The binder covered a mixed surface of strand, helix and loop on a nitrogen fixation protein from Chitinophagaceae, where hydrophobic side chains lay among charged residues and exposed backbone groups. All structures and binding outcomes described here were computed predictions, not measurements.

Target sequence: MEAPRSLCPSAPLYQGSRLLGIANEAGEVDILAQPLELNEGFVAAAQVGSPVGQRFRFVNKCVKSACQQWDGASQSCSVIKTVLDKIESTFWKEELVACGIRSSCRWYGQEGANACKVCPLVKYQY

Starting sequence of the 66-residue minibinder: DFEDIFKNFKGYERFEYYDYDDDGDYYALFYFYYKDSDNYFVLVFYEKDGKPFANLYLIDEEEFEQ

The two are predicted to dock like this:
Amino acid sequence: MEAPRSLCPSAPLYQGSRLLGIANEAGEVDILAQPLELNEGFVAAAQVGSPVGQRFRFVNKCVKSACQQWDGASQSCSVIKTVLDKIESTFWKEELVACGIRSSCRWYGQEGANACKVCPLVKYQY
Amino acid sequence: DFEDIFKNFKGYERFEYYDYDDDGDYYALFYFYYKDSDNYFVLVFYEKDGKPFANLYLIDEEEFEQ
């Protein structure tokens, strides 16, 4: 199993990325209980239409300081901190979805269960 | 087992399941639609050598409907 805080739950689609979630009609992300390996056909089909980050959620390694979103001062991912700050708690999910990467998730390791309550609400433009 | 993986996935319109009788292989198909891009997709889940895989296919409205 992977080390704690080793996985980014909102990684770009690149080599090694696995499918973690699928956007739904409500504009939220349905998180899969286990990430799925991707075939080359997936990558090609996913490029059709809107930017892939608006329709799918991927997991890949957390590259820490190599990530543009890394906060060197706090040695942490700034994305999840920003999301928790910007989304009113009245919109947070009341329950944690089943998630197969939770024990290795950068966001969960940093912010605990609150990260999981907002994770389905995070979508990227790219 | 695949039901557990997809228990949070509620955004599909139709589901199909095909079992290959002689070796335990199977495909689970989830059909869904993104109205912003007007595209229809099927997500195909299967296991191979104990690993879960996903493939995605762009389909047309006729295939999506039936």
């Amino acid at each position: 199993m992977e080390a704690p805080r080793s996985l980014c739950p909102s990684a770009p689609l690149y080599q090694g990325s696995r499918l973690l979630g699928i956007a739904n009609e409500a504009g939220e992300v349905d998180i899969l209980a286990q990430p799925l390996e991707l075939n080359e056909g997936f990558v090609a089909a996913a490029q059709v239409g809107s930017p892939v980050g608006q329709r799918f959620r991927f997991v890949n390694k957390c590259v820490k300081s190599a990530c543009q979103q890394w906060d060197g001062a706090s040695q942490s991912c700034s994305v999840i901190k920003t999301v928790l700050d910007k989304i009113e708690s009245t919109f947070w999910k009341e329950e944690l979805v089943a998630c197969g990467i939770r024990s290795s998730c950068r966001w969960y390791g940093q912010e605990g269960a609150n990260a999981c309550k907002v994770c389905p609400l995070v979508k990227y433009q790219y | 087992d695949f039901e557990d993986i997809f228990k949070n996935f509620k955004g599909y319109e139709r589901f199909e399941y095909y079992d290959y009788d002689d070796d335990g292989d199977y495909y689970a198909l989830f059909y869904f639609y993104y109205k912003d891009s007007d595209n229809y997709f099927v997500l195909v889940f299967y296991e191979k050598d104990g690993k879960p895989f996903a493939n995605l296919y762009l389909i047309d409205e006729e295939e999506f409907e039936q």

Each candidate was made from and compared with the parent, the best design up to that point.

Y34Q/A54Q/L56M was predicted to make the starting design bind worse. In that design, binder Tyr34 hydrogen-bonded to the backbone of target Ala23 and Arg55, Ala54 lay against target Leu36, and Leu56 contacted target Phe42, Ala45, Ala46 and Phe56. The candidate could not be placed reliably, and no single mutation could be blamed.

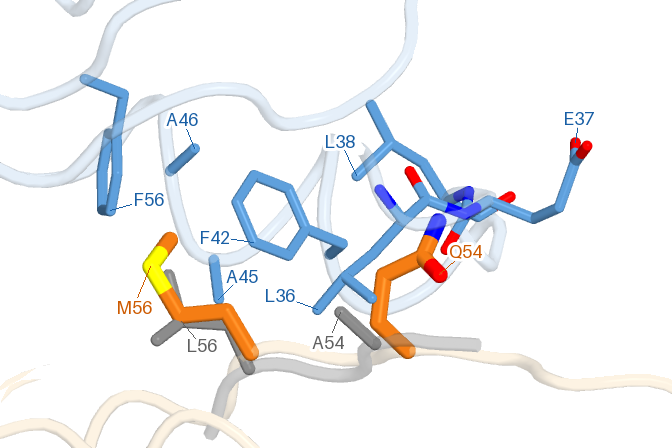
L56M and A54Q overlaid on the parent's pose, with old side chains gray, new ones orange and target residues, including Leu36, Phe42 and Phe56, blue. The close-ups each come from a single predicted structure, whose polar contacts are dashed; some don't hold up in repeat predictions, and the text doesn't count them.

The predicted effect of N8Y/E13L/N39E was a reduction in binding. Binder Asn8 had hydrogen-bonded to the backbone of target Ile31 and Ala98, while binder Asn39 only grazed the surface. Removing Glu13 might have relieved repulsion from target Glu25, but no dependable model emerged to show this.

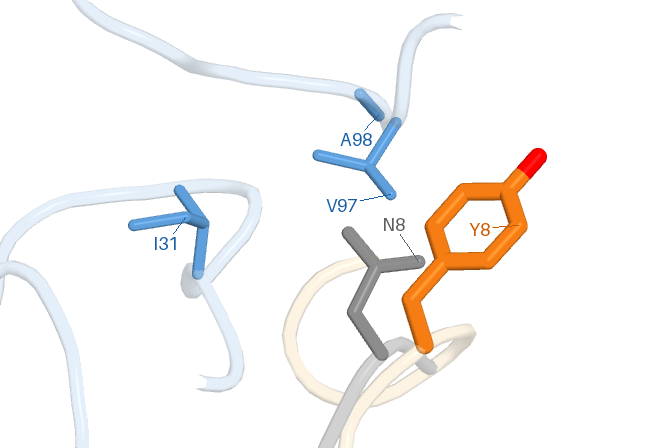
N8Y with target Ile31, Val97 and Ala98.

F9L/K10E was expected to make the binder hold more tightly, and this candidate became the parent. Leu9 kept the contact with target Ile22 but not Asp30, while Glu10 retained the backbone hydrogen bond to Asp30. Binder Phe32 and Leu43 gained contact with Ile22, and Phe41 with target Val48, although Phe6 left target Leu32 and Leu36. The smaller leucine may have let the binder's sheet settle closer.

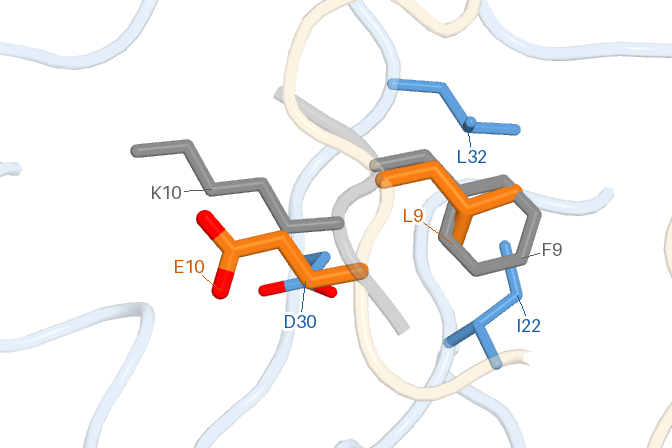
F9L and K10E with target Ile22, Asp30 and Leu32.

The I5Y candidate looked, in the prediction, like a far worse binder than the parent. Ile5, in the binder's first helix, had rested on target Gln34 and Leu36 and shared a backbone hydrogen bond with Ala33. The larger ring may have suited this site poorly, although the placement was too uncertain to tell.

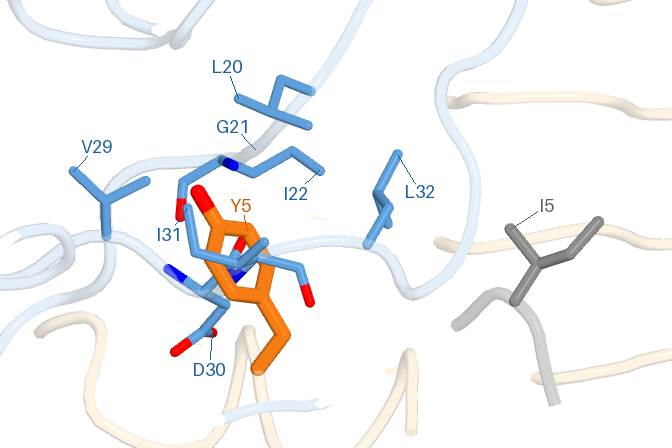
I5Y overlaid on the parent's pose, with target Ile22, Asp30, Ile31 and Leu32.

I5Y/F41Y/N55D was computed to make binding far worse. Tyr5 kept the isoleucine's contacts, and Tyr41 exchanged packing against target Val48 for hydrogen bonds to its backbone and to target Arg55. Binder Asp55 hydrogen-bonded to target Asn39 but lost the bond to the Phe42 backbone, and the salt bridge from binder Lys51 to target Glu37 disappeared. The new polar contacts evidently did not compensate for the other changes.

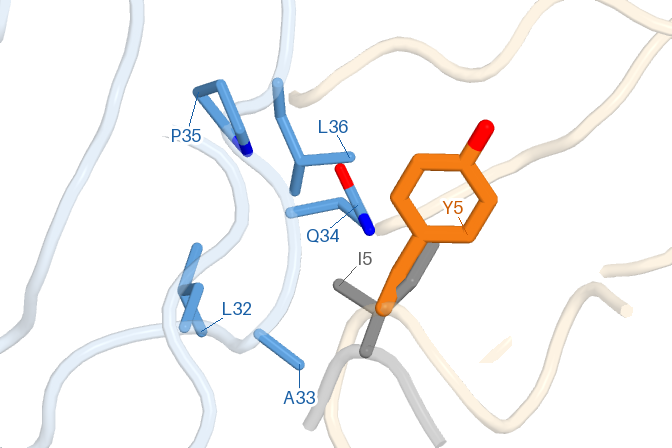
I5Y with target Ala33, Gln34 and Leu36.

The modelled effect of N8M/Y34R/N55W was a large reduction in binding. Asn8 had been peripheral in this parent, whereas Tyr34 lay against target Arg55 and binder Asn55 bonded to the backbone of target Phe42. Charge repulsion from Arg34 and crowding by Trp55 were plausible, but no reliable pose was available to check either.

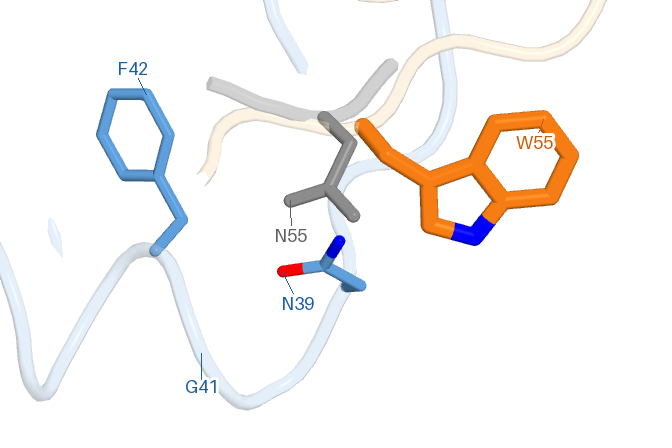
N55W with target Asn39, Gly41 and Phe42.

I5K/F45L/Y46R was predicted to leave the binder holding far less tightly. Ile5 and Phe45 had both covered target Leu36, Phe45 also reached target Leu19 and Leu32, and Tyr46 hydrogen-bonded to target Asn39. The new contacts were unresolved, so reduced hydrophobic cover remained only a possible cause.

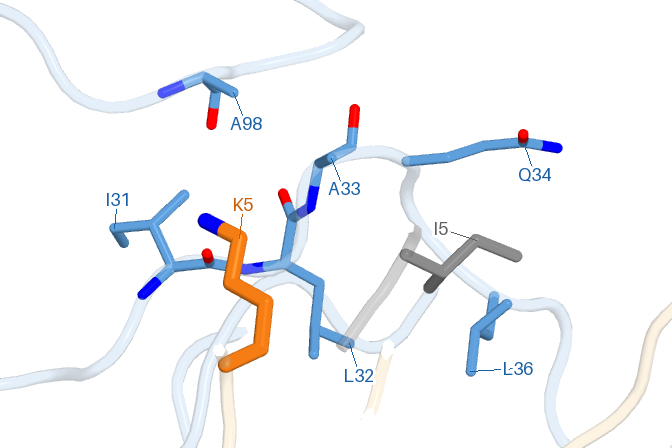
I5K overlaid on the parent's pose, with target Ala33, Gln34 and Leu36.

The L9F candidate was modelled as a far worse binder than the parent. The restored phenylalanine touched target Asp30, Ile31 and Leu32 as well as Ile22, but binder Lys51 lost its salt bridge to target Glu37. Broader local contact may have come at the expense of fit elsewhere in this background.

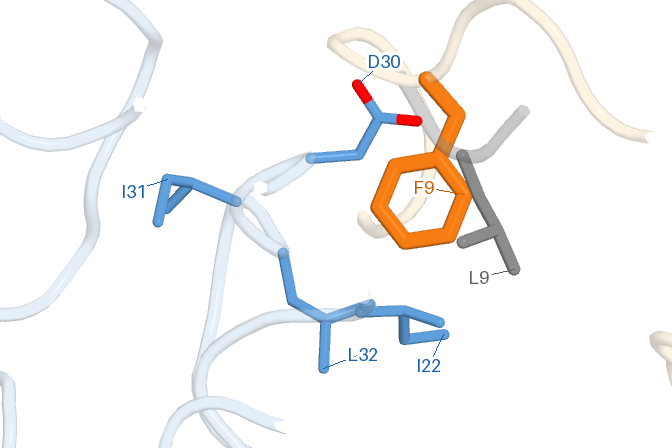
L9F with target Ile22, Asp30, Ile31 and Leu32.

N39Y made predicted binding far worse. Binder Asn39, on the third strand, had only brushed target Val48 and Gly49, and the candidate had no trustworthy placement. Such light contact did not explain the loss, although there may have been too little room for a ring.

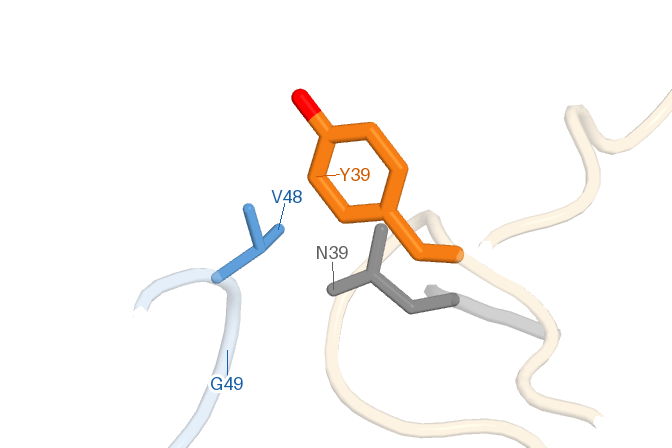
Binder N39Y with target Val48 and Gly49.

Relative to the parent, the computed effect of I5Y/N55D was a large reduction in binding. The mutations replaced the isoleucine beside target Leu36 and the asparagine bonded to the target's Phe42 backbone, and the resulting pose was uncertain. Because I5Y alone had already been strongly unfavorable, the contribution of N55D could not be judged.

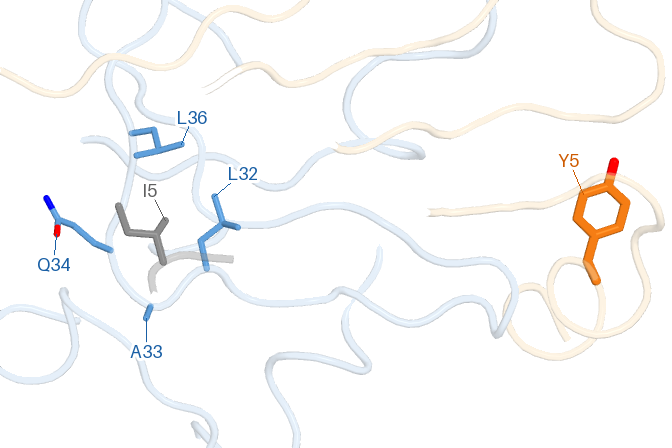
I5Y overlaid on the parent's pose, with target Leu32, Ala33, Gln34 and Leu36.

With F41T/K51S/A54W, the binder was expected to attach far less tightly. Phe41 had covered target Val48, and Lys51 had paired with target Glu37. Ala54 sat where the binder's fourth strand made backbone hydrogen bonds to target Glu37 and Asn39. Tryptophan might have obstructed that close approach, but no credible complex was obtained.

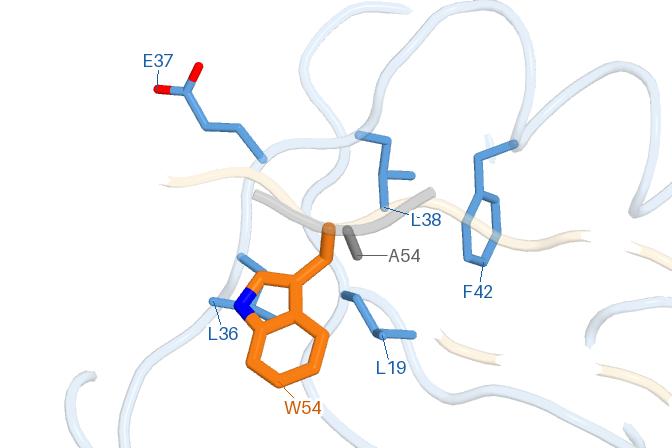
A54W overlaid on the parent's pose, with target Leu19, Leu36, Glu37 and Phe42.

The E10K candidate was predicted to be a better binder and became the parent, leaving F9L as the only difference from the start. Both residues made the same backbone hydrogen bond to target Asp30, so the contacts did not explain the gain. Lysine was presumably better suited than glutamate to the neighborhood of an acidic residue.

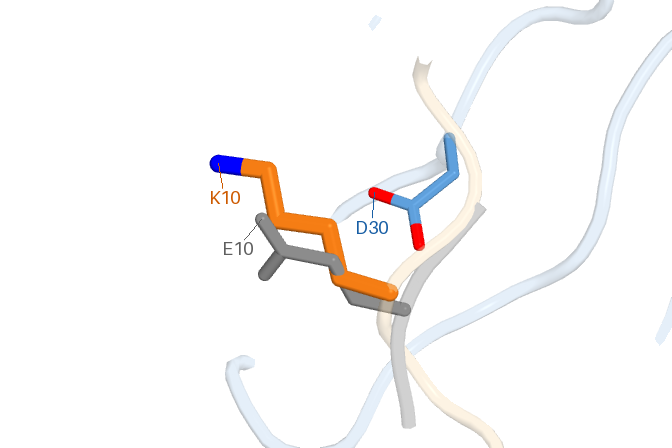
E10K with target Asp30.

F45M left predicted binding about the same, and the parent was retained. Methionine kept contact with target Leu32 and Leu36 but no longer reached Leu19. A flexible hydrophobic side chain thus appeared sufficient at this third-strand position.

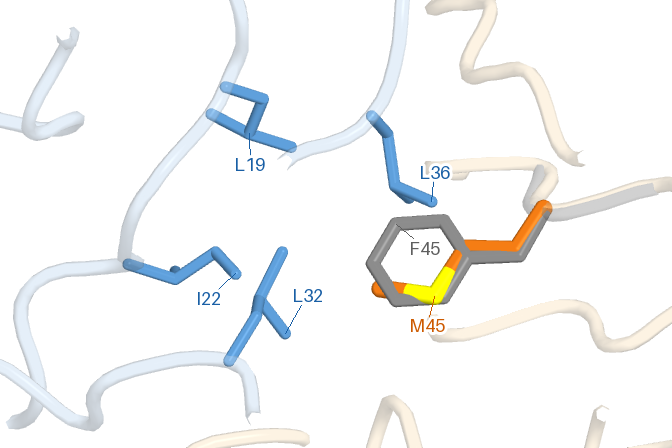
F45M with target Leu19, Ile22, Leu32 and Leu36.

The expected effect of Y34M/N39Y/L43E was a large loss of binding. Tyr34 had contacted target Arg55, and Leu43 had lain against target Ile22 and Phe42, where burying a carboxylate would probably be costly. However, the candidate could not be positioned with confidence, and it also carried N39Y, which had been damaging alone.

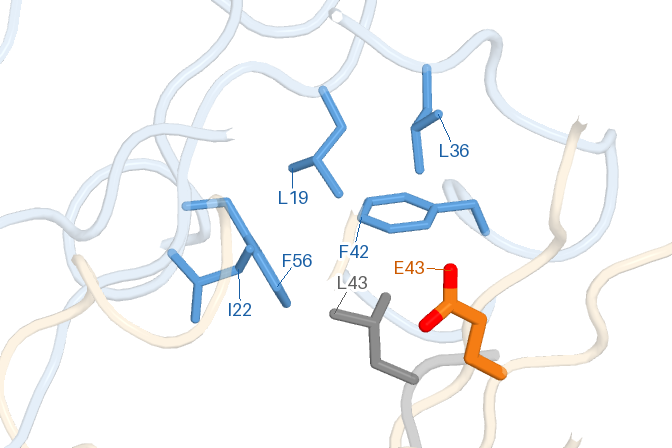
L43E overlaid on the parent's pose, with target Ile22, Phe42 and Phe56.

K10L/F32I was computed to loosen the binder's hold. Leu10 made no stable target contact in place of the backbone bond to Asp30, and Ile32 scarcely reached target Ile22, which Phe32 had covered. Binder Leu9 also moved from Ile22 to target Leu32. Either mutation could have unsettled this region.

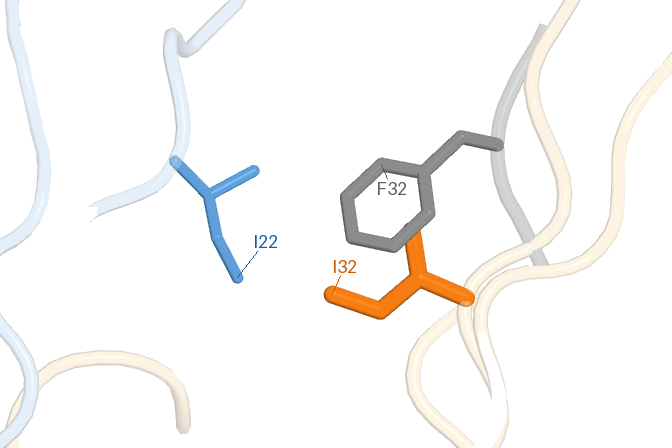
F32I with target Ile22, the parent overlaid on the candidate's pose.

The D4K/F45M candidate looked like a worse binder than the parent in the calculation. Binder residue 4 only skimmed target Ala33 before and after, and Met45 again lost target Leu19. Since F45M alone had been neutral, the result implicated D4K or the combination, for reasons the contacts did not reveal.

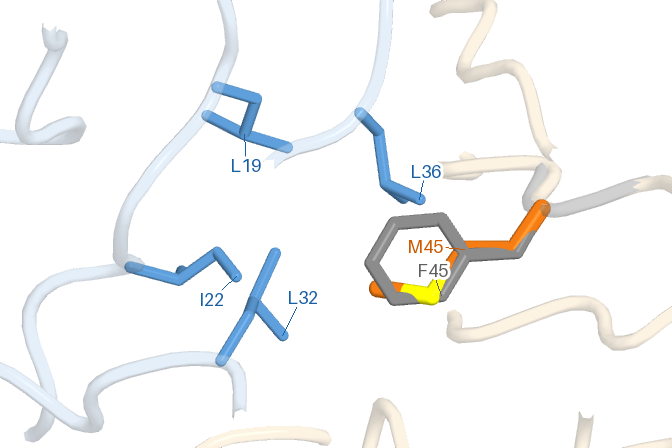
F45M beside target Leu19, Leu32 and Leu36.

F41Q was predicted to make the design bind far worse. Whereas Phe41 had rested on target Val48, Gln41 lay against target Leu32 and Ala33 and hydrogen-bonded to the backbone of Ile31 and Ala33. These contacts belonged to a different pose, suggesting that the ring had helped to maintain the parent's orientation.

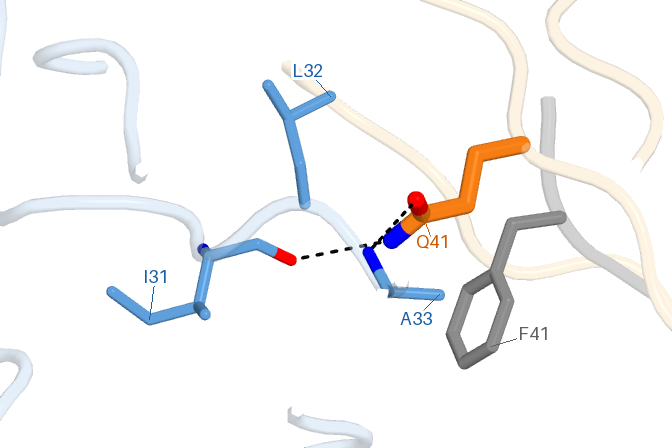
F41Q with target Ile31, Leu32 and Ala33, the parent overlaid on the candidate's pose.

The predicted effect of L9F/D36F/F41H was an improvement in binding, and this candidate became the parent. Binder Asp36 had hardly touched target Ser50, but in a shifted pose Phe36 lay across target Ala23, Asn24, Gly27 and Gln54. His41 exchanged target Val48 for Ile22, Arg55 and Phe56, and hydrogen-bonded to Arg55. Phe9 again spanned target Ile22, Asp30, Ile31 and Leu32, while binder Phe32 lost Ile22. L9F alone had been strongly unfavorable in an earlier parent, so the shift may have accommodated it, but no mutation could be credited individually.

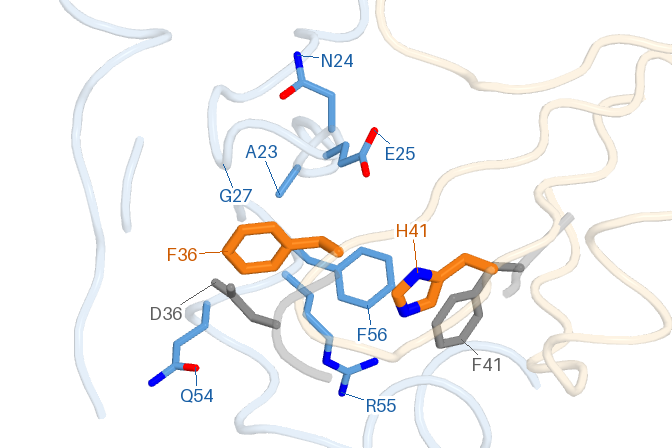
D36F and F41H with target Ala23, Asn24, Gln54, Arg55 and Phe56, the parent overlaid on the candidate's pose.

I5M/Y34R/N55G was expected to make the binder hold far less tightly. Met5 preserved the isoleucine's contacts, and binder residue 55 remained marginal. Tyr34 had contacted target Ile22 and Asn24 and hydrogen-bonded to Asp30, whereas Arg34 lay near target Arg55, probably causing repulsion. The pose shifted, and backbone bonds from binder Gly11 to target Asp30 and from Lys35 to target Glu25 were lost.

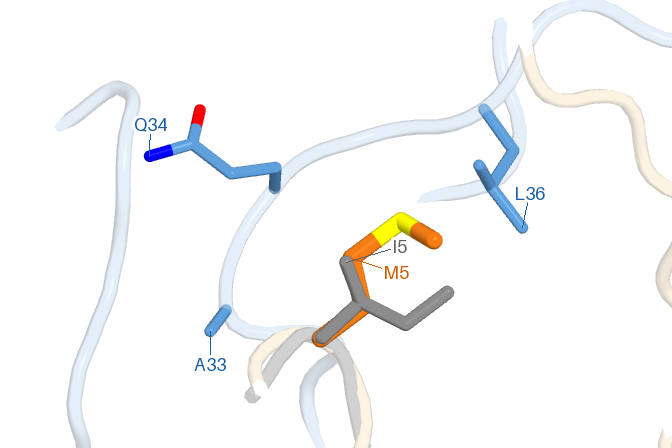
I5M with target Ala33, Gln34 and Leu36.

The best design overall was the L9F/D36F/F41H candidate, which was predicted to bind far better than the start. With positions 9 and 10 both restored, it differed from the start only by D36F/F41H.

Final sequence: DFEDIFKNFKGYERFEYYDYDDDGDYYALFYFYYKFSDNYHVLVFYEKDGKPFANLYLIDEEEFEQ

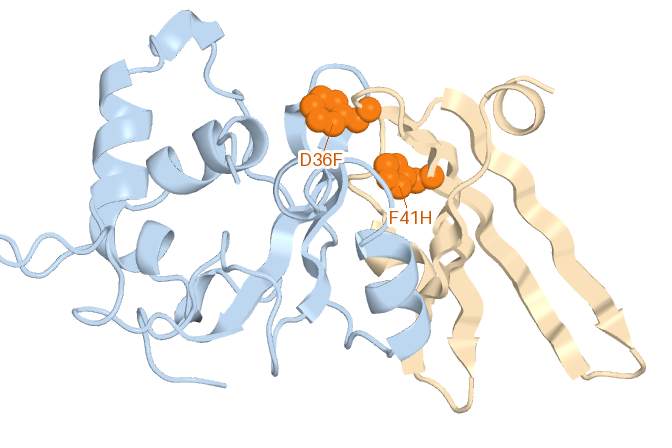
The final complex, with the target pale blue, the binder pale orange and the D36F and F41H side chains as orange spheres.

Taken together, the predictions favored hydrophobic cover of the target's Ile22, Leu32, Leu36, Phe42 and Phe56. In the confidently modelled final interface, this came largely from aliphatic binder residues Ile5, Leu43 and Leu56 and from Phe9 and Phe45. Methionine had served about equally well at position 45, while the choice between leucine and phenylalanine at position 9 appeared to depend on context. Phe36 and His41 were favored together, one ring lying across target Ala23 and Asn24 and the other combining packing with a hydrogen bond to target Arg55. Around this core, binder Asn8 and Asn39 bonded to the target backbone, Tyr34 and the backbone of residues 10 and 11 engaged target Asp30, and Lys35 paired with target Glu25.

The predictions disfavored tyrosine at binder positions 5 and 39, glutamine at 41, and glutamate in place of lysine at 10. Combined mutations argued less directly against arginine at 34, a charge at 43 and bulk at 54. Additional contacts or hydrogen bonds did not by themselves ensure better predicted binding.